# An antibody Fv against a Nocardia ferredoxin

The target is a ferredoxin from Nocardia.

Target sequence: MEGRRFYVDRKSCMGTGLCFGTYPNSFEPVAPDQARVRRESAALSELEVAIRNCPTGAIREADSSRGK

Starting Fv, numbered sequentially along each chain: VH: EVQLVESGGGLVQPGGSLRLSCAASGFTLSNNLIHWVRQAPGKGLEWVGWIYPRNGLTNYADSVKGRFTISADTSKNTAYLQMNSLRAEDTAVYYCARYPPGSSDSSYAPFAFAYWGQGTLVTVSS VL: DIQMTQSPSSLSASVGDRVTITCRASQDIRRALAWYQQKPGKAPKLLIYSASRLASGVPSRFSGSGSGTDFTLTISSLQPEDFATYYCQQLKSSPLTFGQGTKVEIK

Computed backbone of the complex, before any changes:
């Protein structure tokens, strides 16, 4: 993921486990209601699908100088 | 291929304890979220909680919090539901379930319980 | 908590009928909705995910629609194997909650 940063907004995993239950290579829980992107193993294709399908909009890409 | 099998159900008195097992095959438990869902006889489905076995994090429904504990033994590829202080309203068939793996070549994330065990009956009665 | 209300609680229908079951969420869940079929003594079986996507191996006579708070499961031509109880489920927030179920019976 060249220069692109993805993250999970801290209020966004509403305790369902959707992201890390469906895409465990890309996401991991850090609390019952919080998750993080596993940057060492995450796949860009999984992150893009998760962004489009997240029911709370919690999975986001941070802006960078090279675009989205 | 992916299979979940619950066991350990039975008859127990109110205030008693029981441990259920959810044996997984066809996938490695450590990276896969496991849910427990129950269904009282003739009633609907109620989510109980989940475990993420790799780091041991759990989440519980309020109705069982403090009484039930979900754990996992990744060396046995098995999750557990320890039920304490059992009540008559805990009488149910207990299922374990999981989300399907996501596919990167699909525009849709398959957020749903695609895999279920066949359940194990817990009866709490004097 | 997000409450899921199904309608009707039960219905009687004949083979070949078009059957419609509705599910209402107490708050906006976008498309985070699944439908399940359950026969007596069996585990639930996934029919629909993301409100409208057909699960693998599910016949095309099943369809789902809706977003936000109002959702519909439709069986276009009821078959003998479709007599079962149907549940909706929201997956937006914990606790994950199900509708109370709709029993579809032979007329």
């Amino acid at each position: 993921m060249e220069g692109r940063r993805f993250y999970v907004d801290r209020k966004s995993c509403m305790g369902t486990g959707l992201c890390f239950g469906t895409y465990p290579n890309s996401f991991e829980p850090v609390a019952p209601d919080q998750a993080r992107v596993r940057r060492e193993s995450a796949a860009l294709s999984e992150l893009e699908v998760a962004i489009r399908n997240c029911p709370t909009g919690a999975i986001r890409e941070a802006d960078s100088s090279r675009g989205k | 291929e992916v299979q979940l099998v619950e066991s350990g159900g039975g008859l127990v008195q109110p205030g008693g304890s029981l441990r259920l097992s959810c044996a997984a095959s066809g996938f490695t438990l450590s990276n896969n979220l496991i849910h427990w869902v129950r269904q009282a006889p003739g009633k609907g489905l109620e989510w109980v909680g989940w475990i993420y076995p790799r780091n041991g994090l759990t989440n519980y429904a309020d109705s069982v919090k403090g009484r039930f504990t979900i754990s996992a033994d990744t060396s046995k590829n098995t999750a557990y539901l320890q039920m304490n202080s059992l009540r008559a309203e805990d009488t149910a068939v207990y299922y374990c379930a999981r989300y399907p793996p996501g596919s990167s070549d699909s525009s849709y994330a398959p957020f749903a319980f695609a895999y279920w065990g066949q359940g194990t009956l817990v009866t709490v009665s004097s | 908590d997000i409450q899921m209300t199904q309608s009707p609680s039960s219905l009687s229908a004949s083979v070949g009928d078009r059957v419609t079951i509705t599910c209402r969420a107490s708050q906006d869940i976008r498309r985070a909705l699944a439908w399940y079929q359950q026969k007596p003594g069996k585990a639930p079986k996934l029919l629909i995910y993301s409100a409208s996507r057909l699960a693998s191996g599910v016949p095309s006579r099943f369809s789902g629609s809706g977003s936000g708070t109002d959702f519909t499961l439709t069986i276009s031509s009821l078959q003998p194997e479709d007599f079962a109880t149907y549940y909706c489920q929201q997956l937006k927030s914990s606790p994950l909650t199900f509708g109370q179920g709709t029993k579809v019976e032979i007329k």

All structures here are computed, and every judgment about binding comes from a prediction of the interface, not from a measurement.

## CDR-H2 and the interface margins

The first trial makes heavy-chain L57M in CDR-H2, where leucine rests on target P29, V30 and A31. The change is predicted to strengthen binding and is carried forward. Methionine keeps those contacts and adds target P32, probably because its longer, flexible chain follows this nonpolar stretch further.

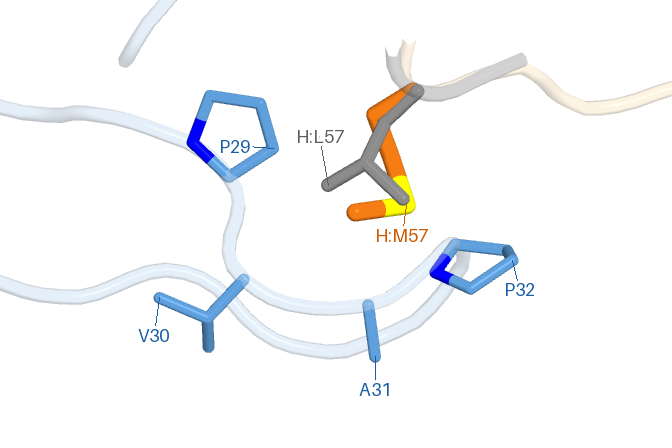
Heavy-chain L57M beside target P29 through P32, with the old side chain gray, the new one orange and target residues blue. Dashes in these pictures mark polar contacts in a single prediction; the text follows the consensus of the predictions, so the two can differ.

Next, heavy-chain Y108H joins light-chain S94A. The tyrosine grazes target Y23, V49 and N53, while the serine lies against target G15 and forms a backbone hydrogen bond with M14. Together they are expected to hurt. Both replacements retain these contacts, and although heavy-chain Y99 slips off target G17, the cause remains unclear.

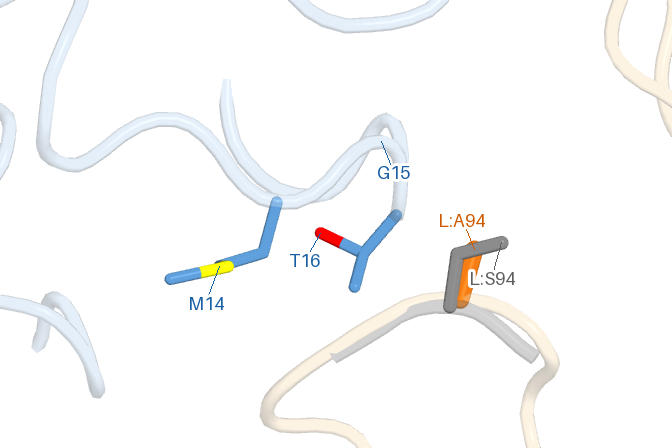
Light-chain S94A near target M14, G15 and T16.

Heavy-chain R54P comes with light-chain I29L. The arginine forms a salt bridge with target E28 but sits near the positive R38; the isoleucine only brushes target P55. Predicted affinity is essentially unchanged, so the pair is not kept. Leucine remains marginal and proline makes no lasting contact. The lost attraction may be offset by relief of charge repulsion, or by hydrogen bonds gained elsewhere.

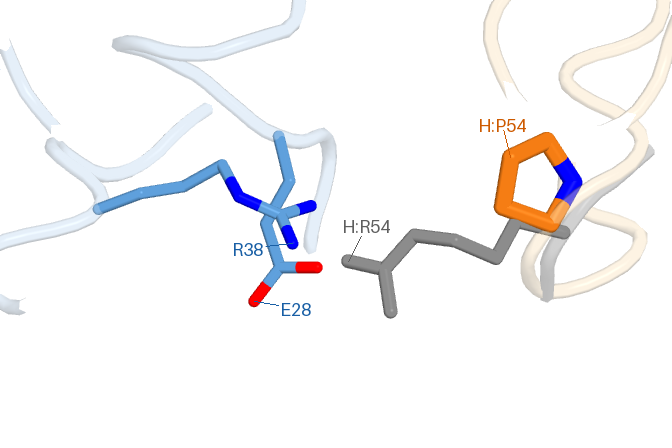
Heavy-chain R54P with target E28 and R38.

## Around target N53 and P55, and the central patch

Light-chain R30F replaces a CDR-L1 arginine that lies against target P55 and hydrogen-bonds to the C54 backbone. This is expected to reduce affinity. Phenylalanine meets target N53 and P55 but cannot supply that hydrogen bond. Despite new bonds elsewhere, the exposed backbone here seems to prefer a donor.

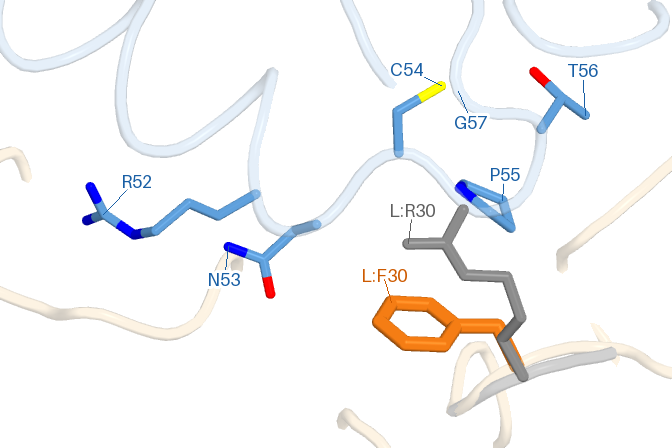
Light-chain R30F along target R52 through G57.

The following trial combines heavy-chain Y52F/S106D/A109P with light-chain R30V. On the target, the tyrosine touches F20, E28 and P29, the serine skims V49, the alanine meets Y23 and N53, and the arginine holds C54 and P55. The set is predicted to weaken binding greatly. Phenylalanine trades target E28 for P24, aspartate stays peripheral, proline adds V49, and valine keeps only P55. Losing the arginine's hydrogen bond again may contribute, but no change can be singled out.

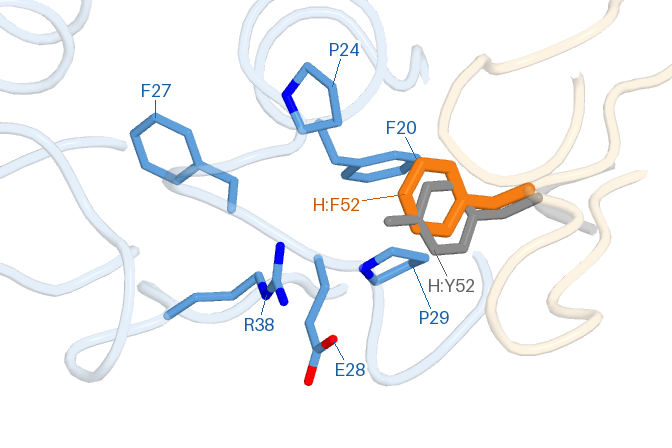
Heavy-chain Y52F among target F20, P24, E28 and P29.

Heavy-chain L33R/Y99F/Y108W is tried with light-chain A32S. The leucine covers target G17, F20 and G21, and heavy-chain Y99 covers G17, L18 and G21 while hydrogen-bonding to the T16 backbone. Heavy-chain Y108 is peripheral, and the alanine rests on target P55. A large loss of affinity is expected. The variant cannot be placed reliably on the target, so its contacts are unknown. Putting a charge on a nonpolar patch and removing a bonded hydroxyl are plausible but unseparated causes.

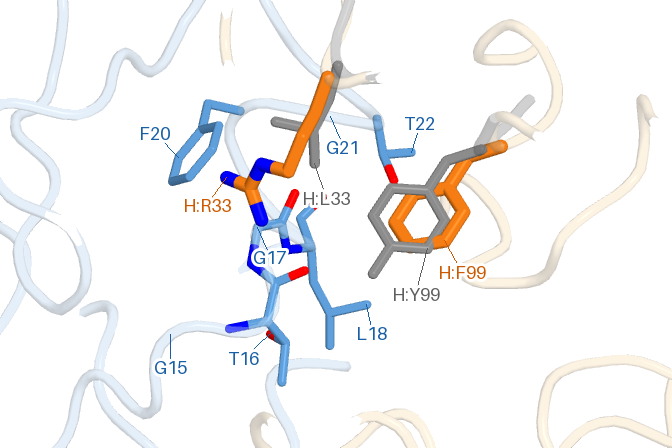
Heavy-chain L33R/Y99F laid onto the earlier design's pose, near target T16, G17, L18, F20 and G21.

In heavy-chain M57L/A109S, the outgoing methionine spans target P29 through P32, and the alanine touches target Y23 and N53. The pair is expected to hurt badly. The restored leucine gives up target P32, and serine loses Y23. The drop exceeds the earlier gain from methionine, suggesting that the more polar serine adds a cost of its own.

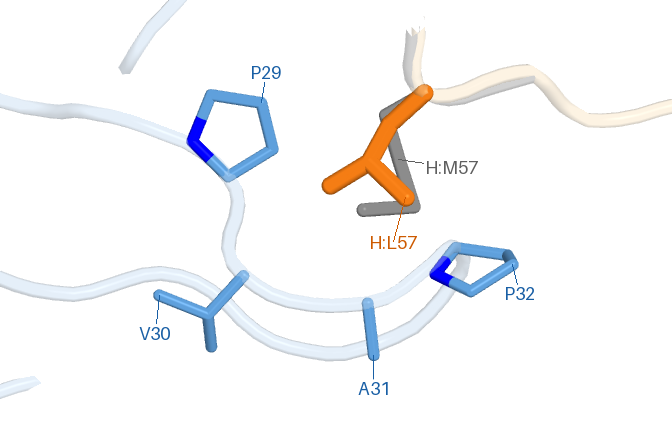
Heavy-chain M57L beside target P29, V30, A31 and P32.

Heavy-chain N31Y/F111Y alters an asparagine just within reach of target F20 and P24, and a phenylalanine seated on target L18, T22 and N53. Binding is predicted to weaken. The first tyrosine settles on target P24, the second retains the phenylalanine's partners, and heavy-chain Y99 again loses target G17. An extra hydroxyl may fit poorly near target L18, though either change could be responsible.

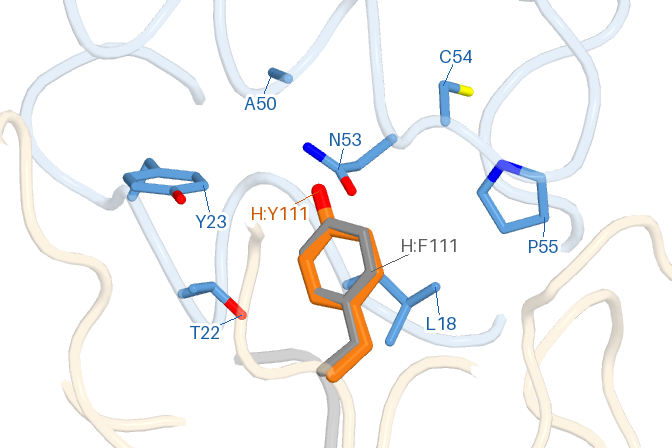
Heavy-chain F111Y among target L18, T22, Y23 and N53.

## The CDR-H3 loop

Heavy-chain P101Q/S107P replaces a proline that hardly reaches target T22 and a serine whose backbone hydrogen-bonds to target N53. The combination is expected to enhance affinity and becomes the best design so far. Glutamine lies on target P24. The new proline nestles against target S45, E46 and V49, and its backbone bonds to Y23. The backbone of heavy-chain S104 also gains bonds to target S45 and E46, while heavy-chain R54 loses its salt bridge. The loop probably fits the target helix better, with credit belonging to the pair.

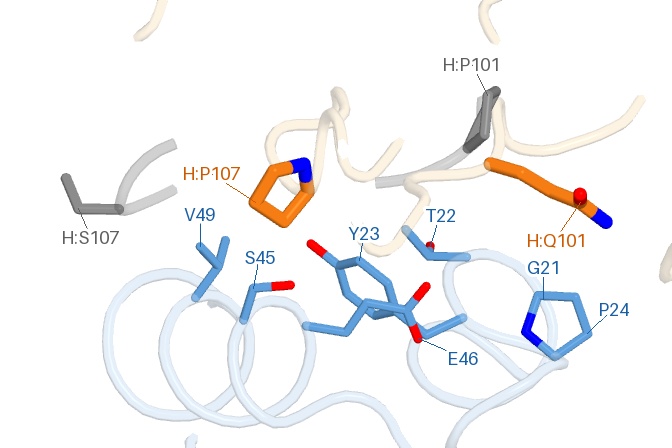
Heavy-chain P101Q/S107P near target Y23, P24, S45, E46 and V49, with the old binder laid onto the new pose.

## The light-chain rim

Light-chain R53L removes a CDR-L2 arginine that hydrogen-bonds to target N53. It is expected neither to help nor to hurt, and is not adopted. Leucine finds no stable partner, suggesting that the original bond is worth little.

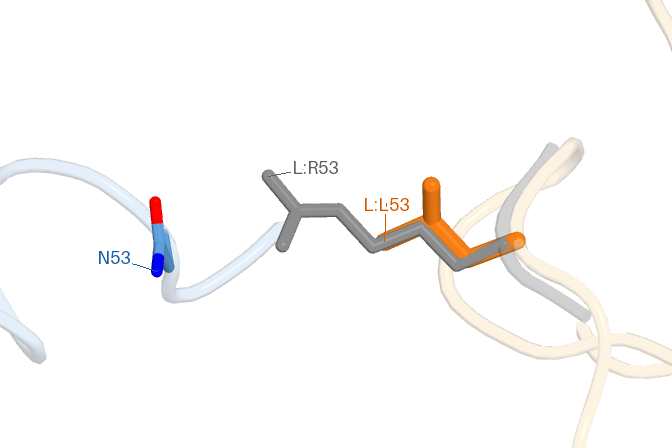
Light-chain R53L near target N53.

Light-chain R53N puts a short polar residue in place of that same arginine. Predicted binding again holds level, and arginine stays. Asparagine also makes no persistent contact, as might be expected at a rim where water can replace a lost partner.

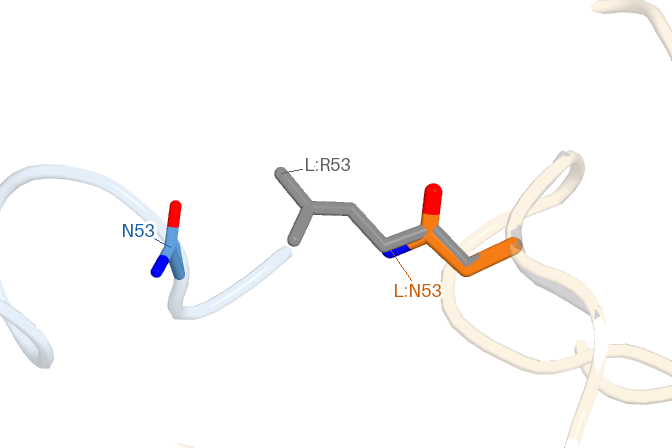
Light-chain R53N near target N53.

Light-chain R31Y/K92L replaces an arginine that touches target P55 and shares a backbone hydrogen bond with it, and a lysine lying on target T56. Little difference in affinity is expected, and the pair is set aside. Tyrosine stays on P55 without the bond, and leucine stays on T56. Neither positive charge appears essential.

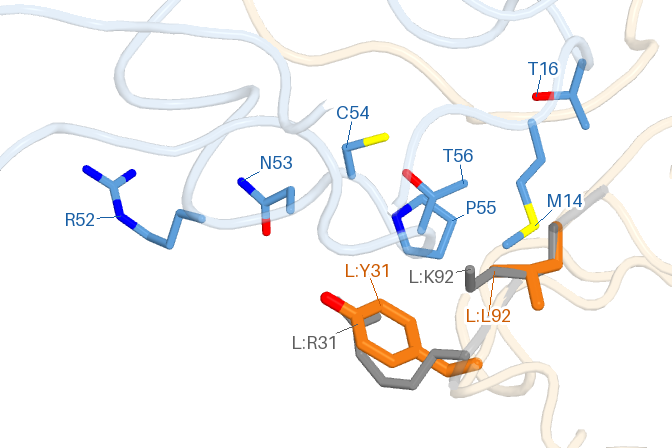
Light-chain R31Y/K92L near target M14, P55 and T56.

## Target T16, L18 and F20

Heavy-chain Y99R is paired with light-chain L91P. Both original residues hydrogen-bond to target T16 and touch L18, and the tyrosine also covers G17 and G21. These changes are predicted to weaken binding. Arginine retains only target L18, proline scarcely reaches T16 or L18, and both hydrogen bonds disappear. This patch probably needs nonpolar bulk together with well-placed polar groups.

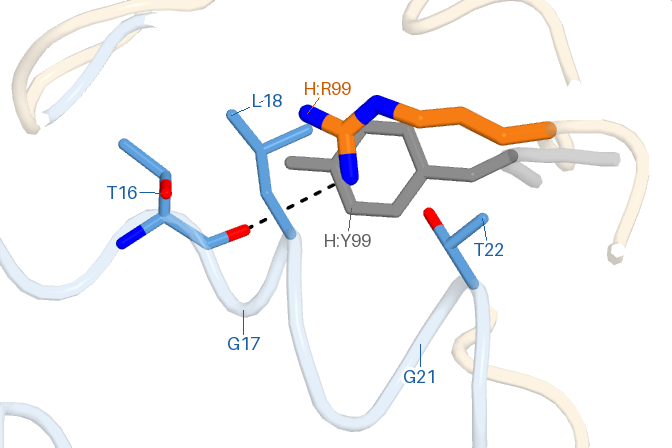
Heavy-chain Y99R over target T16, G17, L18 and G21.

Heavy-chain Y52W enlarges a ring that lies on target F20 and P29. Affinity is expected to stay about the same, and tyrosine is retained. Tryptophan adds target P24, but heavy-chain N55 loses its bond to the P29 backbone, so gain and loss may cancel.

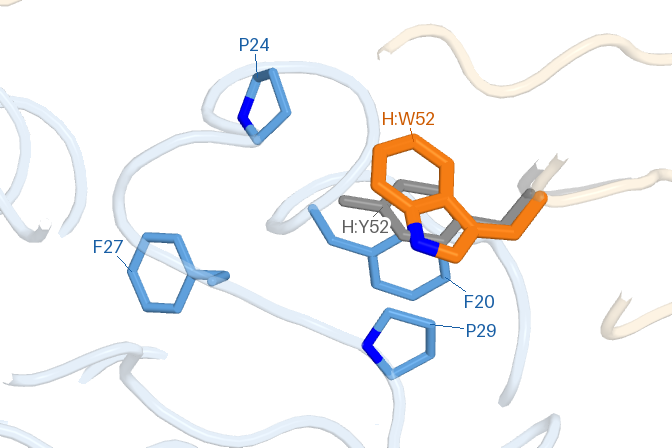
Heavy-chain Y52W among target F20, P24 and P29.

## CDR-H3 with CDR-L1 and CDR-L3

Heavy-chain P100G/S104P is combined with light-chain R31Y/K92L. The proline grazes target G21 and T22, and the serine's backbone bonds to target S45 and E46; the arginine and lysine meet target P55 and T56, respectively. The set is expected to help and is kept. Glycine remains marginal, while the new proline lies against target A43 and E46 and preserves the S45 bond. Tyrosine rests on target P55, leucine spans M14 and T56, and the heavy-chain R54 salt bridge returns. Since the light-chain pair was neutral alone, the gain probably depends on the heavy-chain pair, perhaps through a better-fitting loop shape.

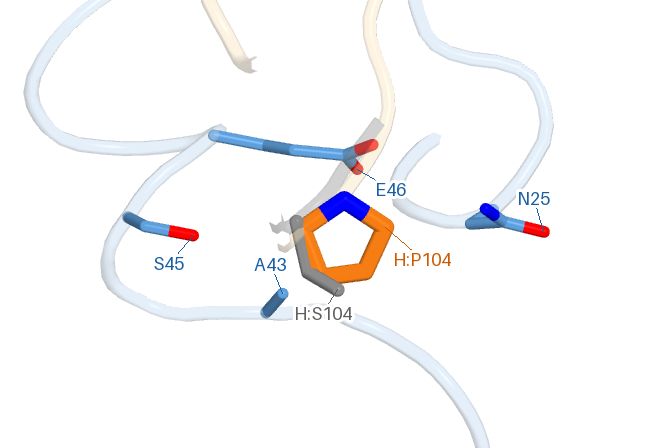
Heavy-chain S104P beside target A43, S45 and E46.

## What the target asks of a binder

The best design overall carries heavy-chain L57M/P100G/P101Q/S104P/S107P and light-chain R31Y/K92L. It is predicted to bind far more strongly than the starting Fv, with a confidently modelled interface.

Final sequence: VH: EVQLVESGGGLVQPGGSLRLSCAASGFTLSNNLIHWVRQAPGKGLEWVGWIYPRNGMTNYADSVKGRFTISADTSKNTAYLQMNSLRAEDTAVYYCARYGQGSPDSPYAPFAFAYWGQGTLVTVSS VL: DIQMTQSPSSLSASVGDRVTITCRASQDIRYALAWYQQKPGKAPKLLIYSASRLASGVPSRFSGSGSGTDFTLTISSLQPEDFATYYCQQLLSSPLTFGQGTKVEIK

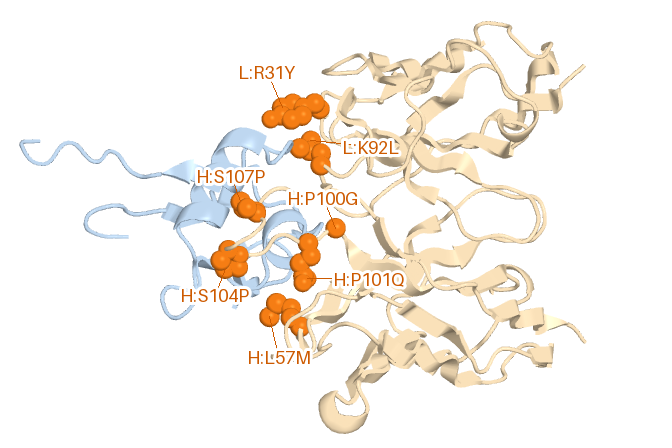
The final complex, with the target pale blue, the binder pale orange and side chains that differ from the start as orange spheres.

The predictions favor nonpolar cover over target G17, L18, F20 and G21, supplied by heavy-chain L33, Y99 and F111 and light-chain L91. Exposed target backbone is met by hydrogen-bonding groups: heavy-chain W50 and N59 at G15, heavy-chain Y99 at T16, light-chain S94 at M14, and light-chain R30 around C54 to T56.

They also favor methionine at heavy-chain 57 along target P29 through P32. Against target A43 through V49, they prefer a CDR-H3 with prolines at 104 and 107, accompanied by G100 and Q101. Light-chain 31, 53 and 92 appear tolerant, and heavy-chain 52 accepts tyrosine or tryptophan.

The predictions argue against a nonpolar residue at light-chain 30 and, less directly, serine at heavy-chain 109. Charges or added hydroxyls over the central patch, and loss of the bonds to target T16, are also best avoided, although that evidence comes only from combined changes.